# Side-chain changes in a nanobody against a (2Fe-2S) ferredoxin domain

The surface covered by this nanobody ran from a helix, across neighbouring strands, to adjoining loops, and mixed nonpolar side chains with charged ones. It belonged to a (2Fe-2S) ferredoxin domain-containing protein from Bacillota. All structures were modelled and all effects on binding predicted from them, not measured.

Target sequence: MISIEVCVGSSCHLKGARDVIDAFNNEIKHHGLERKVFLTGAFCLGKCLNGVTIKIDDELILEVTPEIVPDIFQSRVLDVLGV

Starting nanobody: QVQLQESGGGLVQAGGSLRLSCAASGNVSSINSMGWYRQAPGKERELVASISSSGRTNYADSVKGRFTISRDNAKNTVYLQMNSLKPEDTAVYYCAALAIEFSGGNFILEDFDIYWGQGTQVTVSS

Here is the predicted structure of the unmutated complex.
């Protein structure tokens, strides 16, 4: 199971965090991976300057936007699971 | 609905210590994480410390080594032990709770809410 944590918790990131969560949710549903991915939120995971910080397993990824979520999902979820 | 009640603020001399408490009530089963934010006069509210239900902690760089967050899951209460206090720690401290709703039958976040306490004043005199 792959864990994805999306940083929430400041007013400047609330709208951005929801959009990023929605984008990951869409990827999970599109690929039928609801039983292989844990998608959750967390308070402050690090620097949130020009986008949303996320954590996939033990790795922080900074400056995430909904537009780059499909690329992140390919490299960190699909390729890892071999699908 | 989640209600948060803070306590433990006050006036303290520089170098002193305070311990803040925040008790959560209401729909506490949805709480994933709790934490403390602070807001000094003329500044934006900033995260001080957070703790997840599994016990994972995060700290602002300005408080690392001086502040410790802990959680009593049975009481749905978080504590902030503040040691070696400095005048720049003077602020209103707010308890926060992150509540998460998952989709039925899986661990995919469906929604979240952030609840705030009313705040407690901490004043550190030089």
């Amino acid at each position: 199971m792959i864990s994805i944590e999306v940083c929430v918790g400041s007013s400047c990131h609330l709208k951005g965090a929801r959009d990023v969560i929605d984008a990951f949710n869409n990827e999970i549903k599109h690929h039928g991976l609801e039983r292989k991915v844990f998608l959750t939120g967390a308070f402050c995971l690090g620097k949130c300057l020009n986008g949303v910080t996320i954590k996939i397993d033990d790795e922080l990824i900074l400056e995430v936007t909904p537009e780059i979520v499909p690329d992140i999902f390919q490299s960190r979820v699909l390729d890892v699971l071999g699908v | 609905q989640v209600q948060l009640q803070e306590s433990g603020g006050g006036l303290v001399q520089a170098g002193g210590s305070l311990r803040l408490s925040c008790a959560a009530s209401g729909n506490v089963s949805s709480i994933n994480s709790m934490g403390w934010y602070r807001q000094a006069p003329g500044k934006e509210r900033e995260l001080v410390a957070s703790i997840s239900s599994s016990g994972r902690t995060n700290y602002a760089d300005s408080v690392k080594g001086r502040f410790t967050i802990s959680r009593d899951n049975a009481k749905n209460t978080v504590y902030l032990q503040m040691n070696s206090l400095k005048p720049e720690d003077t602020a209103v401290y707010y308890c926060a709770a992150l509540a998460i709703e998952f989709s039925g039958g899986n661990f995919i976040l469906e929604d979240f809410d952030i609840y705030w306490g009313q705040g407690t004043q901490v004043t550190v005199s030089s």

Each variant was made from the template, meaning the best design so far, and compared with it. Numbering is sequential along each chain rather than by an antibody scheme, and CDR1 to CDR3 are the nanobody's variable loops.

## Serine 33 to valine

Ser33, in CDR1, rested against target Phe43. The valine variant ranked better and became the template. Val33 touched the same ring, and its nonpolar branches probably suited that surface better than a hydroxyl did.

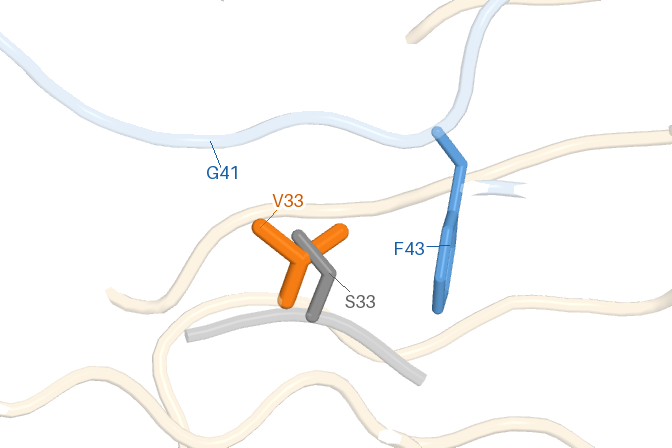
Serine 33 to valine near target Gly41 and Phe43, with the old side chain gray, the new orange and target residues blue. These views use one predicted model apiece and draw its polar contacts as dashes; the text counts only contacts that most of the models share.

## Isoleucine 114 to alanine

Ile114, in CDR3, lay against target Val8, Leu14 and Phe43. Alanine was predicted to be strongly deleterious. It made no lasting contact, suggesting that a methyl group was too short to cover this hydrophobic patch.

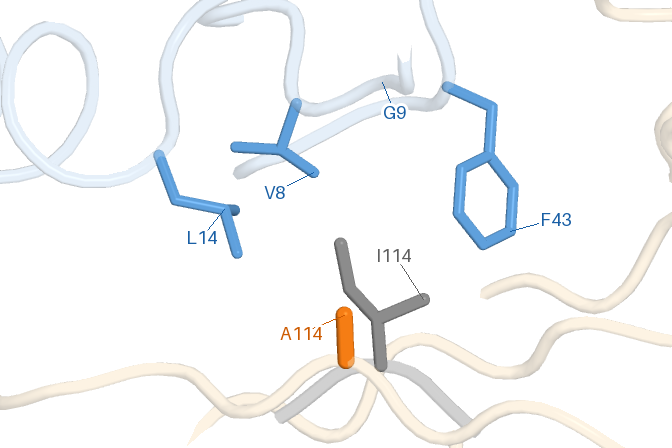
Isoleucine 114 to alanine, with target Val8, Gly9, Leu14 and Phe43.

## Alanine 97 to leucine

Ala97, at the base of CDR3, only grazed target Phe43. The variant ranked worse. Leucine added no contact, while binder Ile100 lost target Gly41 and binder Ile114 lost target Phe43. The extra bulk may have displaced the loop.

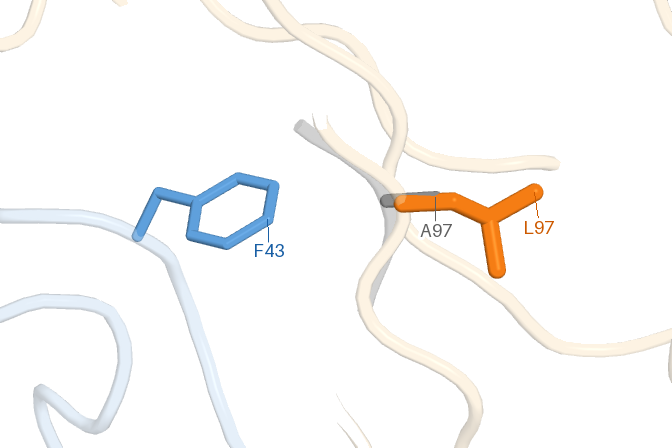
Alanine 97 to leucine beside target Phe43.

## Isoleucine 114 to methionine

Methionine replaced the isoleucine spanning target Val8, Leu14 and Phe43, a change predicted to be deleterious. Met114 kept Val8 and Phe43 but exchanged Leu14 for Gly9. A flexible, unbranched chain perhaps fitted less snugly despite being nonpolar.

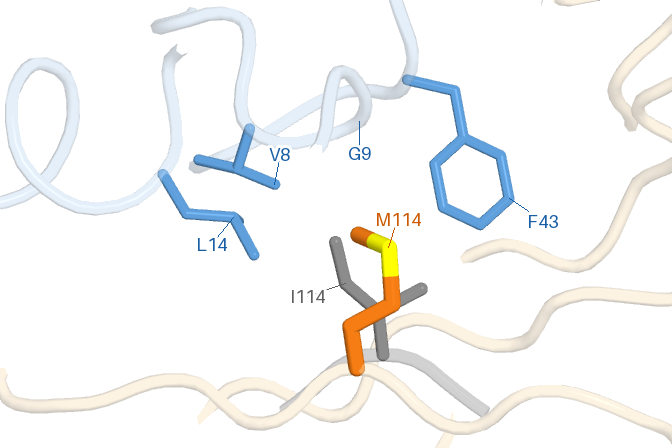
Isoleucine 114 to methionine, with target Val8, Gly9, Leu14 and Phe43.

## Phenylalanine 112 to glutamate

Phe112, in CDR3, nestled among target Val8, Leu14, Arg18 and Ile21, its backbone hydrogen-bonded to Arg18. Glutamate ranked far worse. It held none of these contacts, even with the oppositely charged Arg18, and other CDR3 contacts shifted. Putting a charge in place of the ring probably removed a hydrophobic anchor.

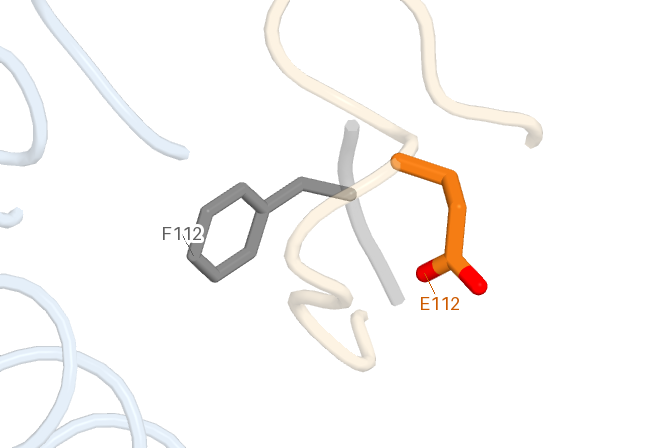
Phenylalanine 112 to glutamate, with the old binder superimposed on the new pose.

## Tyrosine 59 to phenylalanine

Tyr59, in CDR2, brushed target Leu45. Removing its hydroxyl was predicted to be neutral, so the template stayed. Phe59 was equally peripheral, and the hydroxyl apparently contributed little.

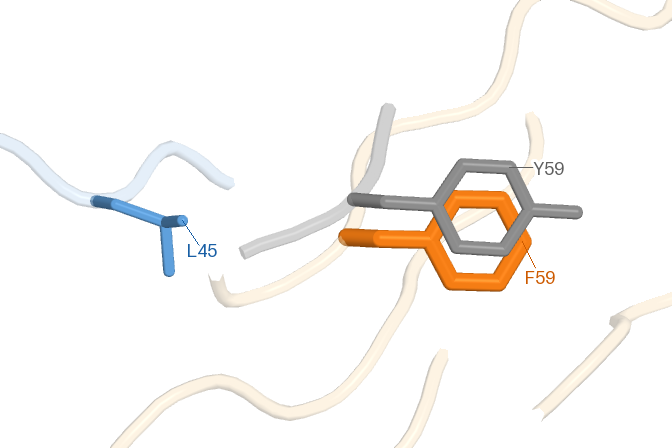
Tyrosine 59 to phenylalanine near target Leu45.

## Tyrosine 59 to glutamate

The same tyrosine, on the fringe of target Leu45, gave way to an acidic side chain. This variant ranked about the same and was not kept. Glu59 also scarcely reached Leu45, consistent with a tolerant position at the rim.

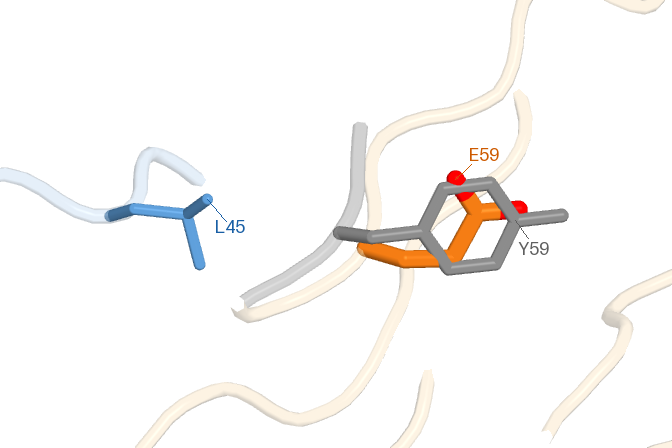
Tyrosine 59 to glutamate near target Leu45.

## Phenylalanine 102 to tyrosine, phenylalanine 107 to glycine, phenylalanine 112 to tyrosine

In CDR3, Phe102 touched target Phe38 and Thr40. Phe107 touched target Met1 and Phe38 and shared a backbone hydrogen bond with Leu39, while Phe112 sat among target Val8, Leu14, Arg18 and Ile21. Together the changes were predicted to be neutral, and the template stood.

Tyr102 hydrogen-bonded to target Thr40 and the Leu39 backbone, and Gly107 to the backbone of target Glu34. Tyr112 kept its predecessor's partners except Leu14. Gains and losses may have cancelled.

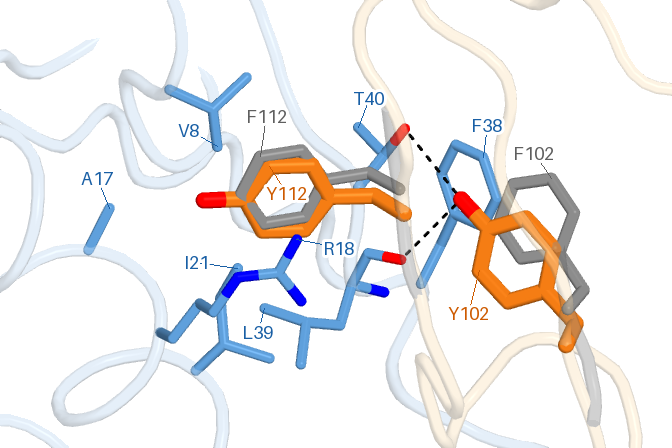
Phenylalanines 112 and 102 to tyrosine, with target Val8, Arg18, Ile21, Phe38, Leu39 and Thr40.

## Phenylalanine 102 to tyrosine, phenylalanine 107 to glycine, leucine 109 to isoleucine

The two rings beside target Phe38 were changed along with Leu109 of CDR3, which touched target Ile21, Leu39 and Thr40 and paired with the Leu39 backbone. This variant ranked better, and all three changes entered the template.

Tyr102 and Gly107 formed the same hydrogen bonds as in the preceding variant. Ile109 kept the leucine's packing partners, with its backbone bonded to target Asn25, and binder Asn106 took over the pairing with target Leu39. The loop may have settled better along the strand, but no single change could be credited, since the preceding variant also differed at position 112.

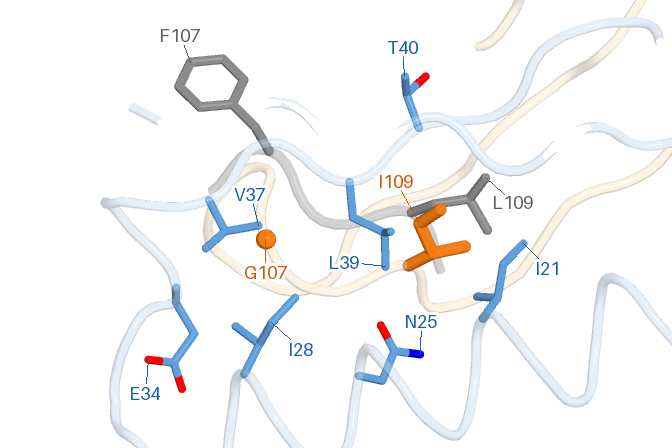
Leucine 109 to isoleucine and phenylalanine 107 to glycine, with target Ile21, Asn25, Glu34, Leu39 and Thr40.

## Tyrosine 102 to proline, isoleucine 108 to leucine, phenylalanine 112 to valine

Within CDR3, Tyr102 bonded to target Leu39 and Thr40, and Ile108 lay along target Asn25, Ile28, Lys29 and Glu34. Phe112 now touched target Val8, Ala17, Arg18 and Ile21. The combination ranked worse.

Leu108 kept the same neighbours, but Pro102 had no stable contact, and Val112 retained only target Ile21 and the backbone bond to Arg18. Losing either aromatic side chain could have been responsible.

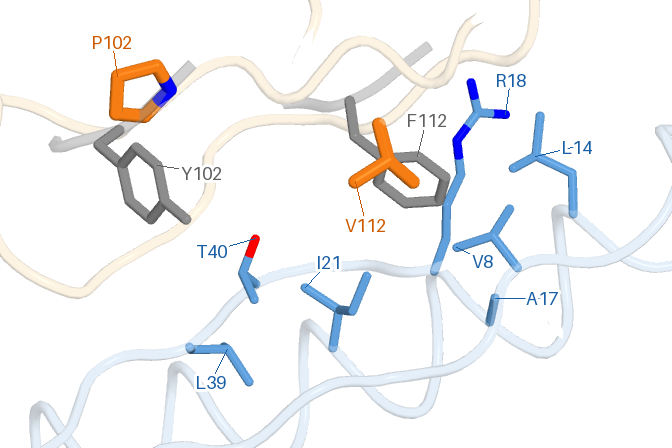
Phenylalanine 112 to valine and tyrosine 102 to proline, with target Val8, Arg18, Ile21, Leu39 and Thr40.

## Methionine 34 to threonine, serine 103 to glutamate, aspartate 113 to glutamate

Met34 of CDR1 skimmed target Phe43, while Ser103 and Asp113 of CDR3 had no consistent partners. The predicted effect was neutral, and the changes were dropped.

Thr34 remained marginal, whereas Glu103 and Glu113 formed salt bridges with target Lys29 and Arg18, respectively. Such pairs compete with water, which may explain the lack of a net gain.

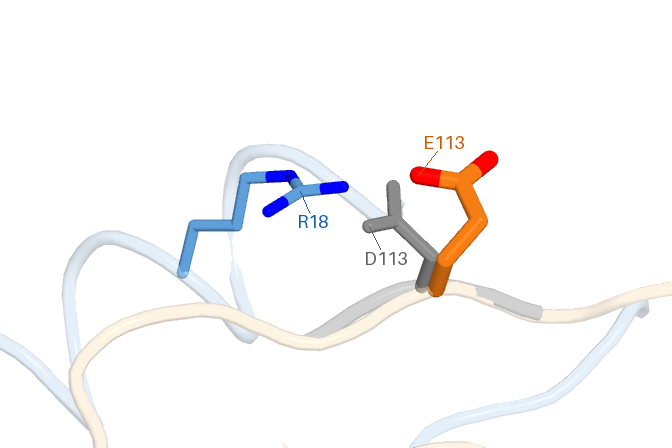
Aspartate 113 to glutamate beside target Arg18.

## Arginine 56 to lysine, glycine 107 to isoleucine, isoleucine 114 to valine

Arg56, in CDR2, formed a salt bridge with target Glu5 near target Lys55. Gly107 bonded to the backbone of target Glu34, and Ile114 touched target Val8 and Phe43. These changes were predicted to be deleterious.

Lys56 lost the bridge but stayed near the like charge. Ile107 touched target Glu34 without the hydrogen bond, and Val114 no longer reached target Val8. Any of these losses might have contributed.

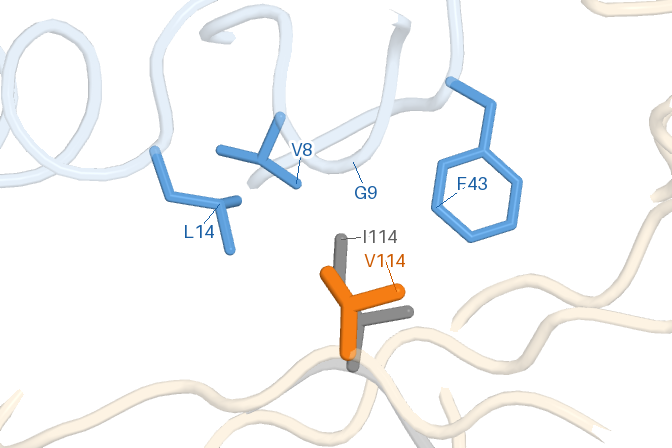
Isoleucine 114 to valine, with target Val8, Gly9, Leu14 and Phe43.

## Alanine 96 to methionine, leucine 98 to tyrosine, asparagine 106 to tryptophan

All three lay in CDR3. Ala96 met target Phe43, Leu98 covered target Val8, Gly41, Ala42 and Phe43, and Asn106 engaged target Phe38 and Leu39. The variant ranked far worse.

The new residues kept those partners except Ala42, but the nanobody framework lost contacts: Tyr37 with target Phe43, and Leu47 with target Phe43 and Cys44. Added bulk around Phe43 may have wedged the framework away, though the three changes were not separated.

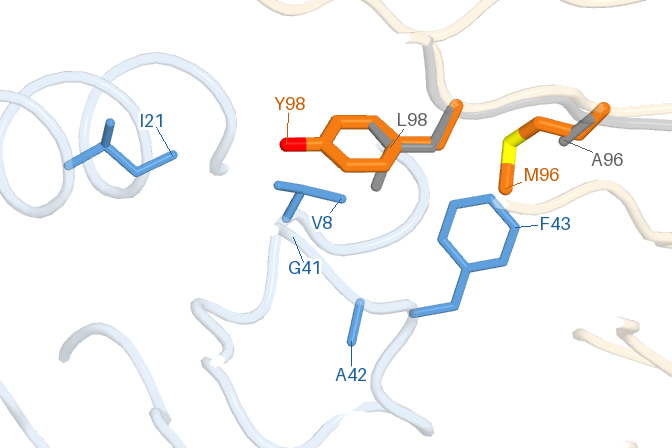
Leucine 98 to tyrosine and alanine 96 to methionine, with target Val8, Gly41, Ala42 and Phe43.

## Valine 33 to isoleucine, isoleucine 109 to leucine, isoleucine 114 to leucine

Val33 touched target Phe43, Ile109 touched target Ile21, Leu39 and Thr40, and Ile114 spanned target Val8 and Phe43. The three changes together ranked worse.

Ile33 added target Ala42, Leu109 kept the same contacts, and Leu114 traded target Val8 for Gly9. Binder Asn106 also lost target Phe38 and Leu39. Side-chain shape probably mattered even among similar residues, although the responsible position remained uncertain.

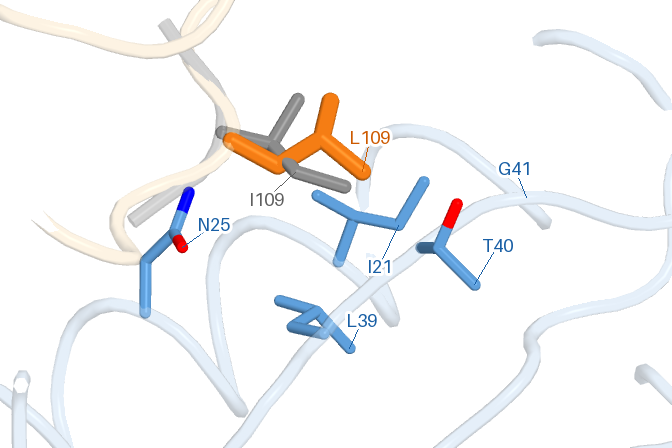
Isoleucine 109 to leucine, with target Ile21, Asn25, Leu39 and Thr40.

## Asparagine 106 to threonine

Asn106 leaned on target Phe38 and paired with the Leu39 backbone. Threonine was predicted to be neutral and was not adopted. It touched target Glu34 instead, while binder Gly107 picked up the Leu39 bond, which may have compensated.

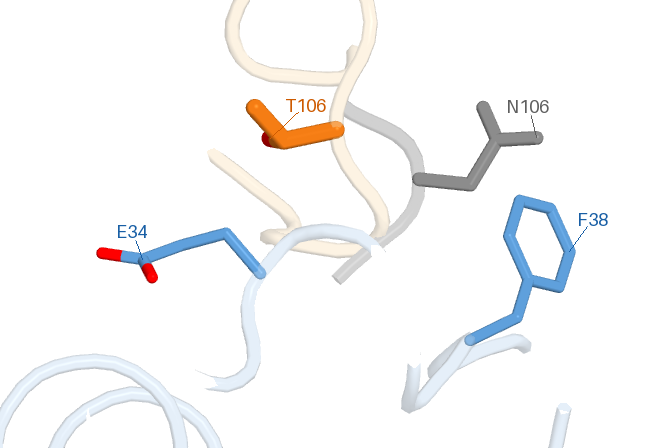
Asparagine 106 to threonine, with target Glu34 and Phe38.

## Serine 52 to phenylalanine

Ser52, in CDR2, made no persistent contact with the target. The variant ranked level with the template and was set aside. Phe52 reached target Ala42, but the contacts did not explain why this brought no gain.

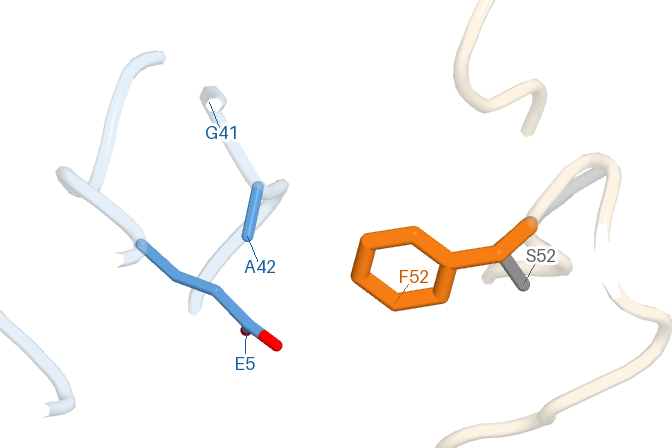
Serine 52 to phenylalanine, with target Glu5, Gly41 and Ala42.

## The final design

The best design carried serine 33 to valine, phenylalanine 102 to tyrosine, phenylalanine 107 to glycine and leucine 109 to isoleucine. It ranked better than the starting nanobody, and its interface was predicted with confidence.

Final sequence: QVQLQESGGGLVQAGGSLRLSCAASGNVSSINVMGWYRQAPGKERELVASISSSGRTNYADSVKGRFTISRDNAKNTVYLQMNSLKPEDTAVYYCAALAIEYSGGNGIIEDFDIYWGQGTQVTVSS

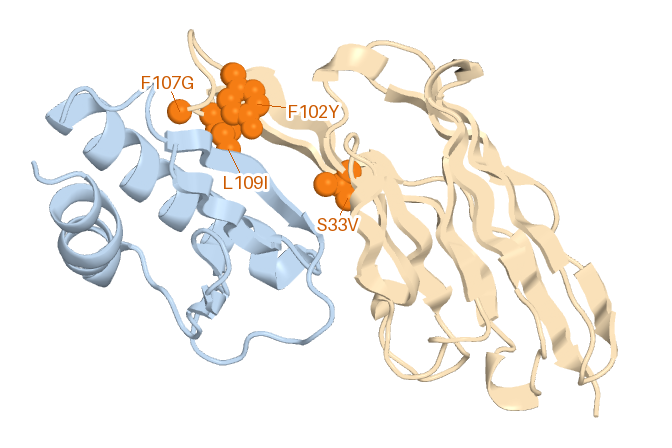
The final complex, with the target pale blue, the binder pale orange and side chains differing from the start as orange spheres.

## What the target wanted from a binder

The predictions favored closely fitted nonpolar cover for target Val8, Ile21 and Phe43. On the binder, that meant valine at 33, an aromatic ring at 112, and isoleucine at 114, where every variant with a replacement ranked worse. Binder Ala96, Leu98 and framework Tyr37 and Leu47 also surrounded target Phe43.

Along target Glu34, Leu39 and Thr40, the predictions favored binder Tyr102, Gly107 and Ile109 as a set, combining hydrogen bonds with branched nonpolar packing.

They argued against glutamate at binder 112, a short side chain at 114, and added bulk at 96 to 98, though only position 97 of that stretch was changed alone. Binder positions 52, 59 and 106 tolerated the single changes tried, and the variant with extra salt bridges offered no predicted advantage.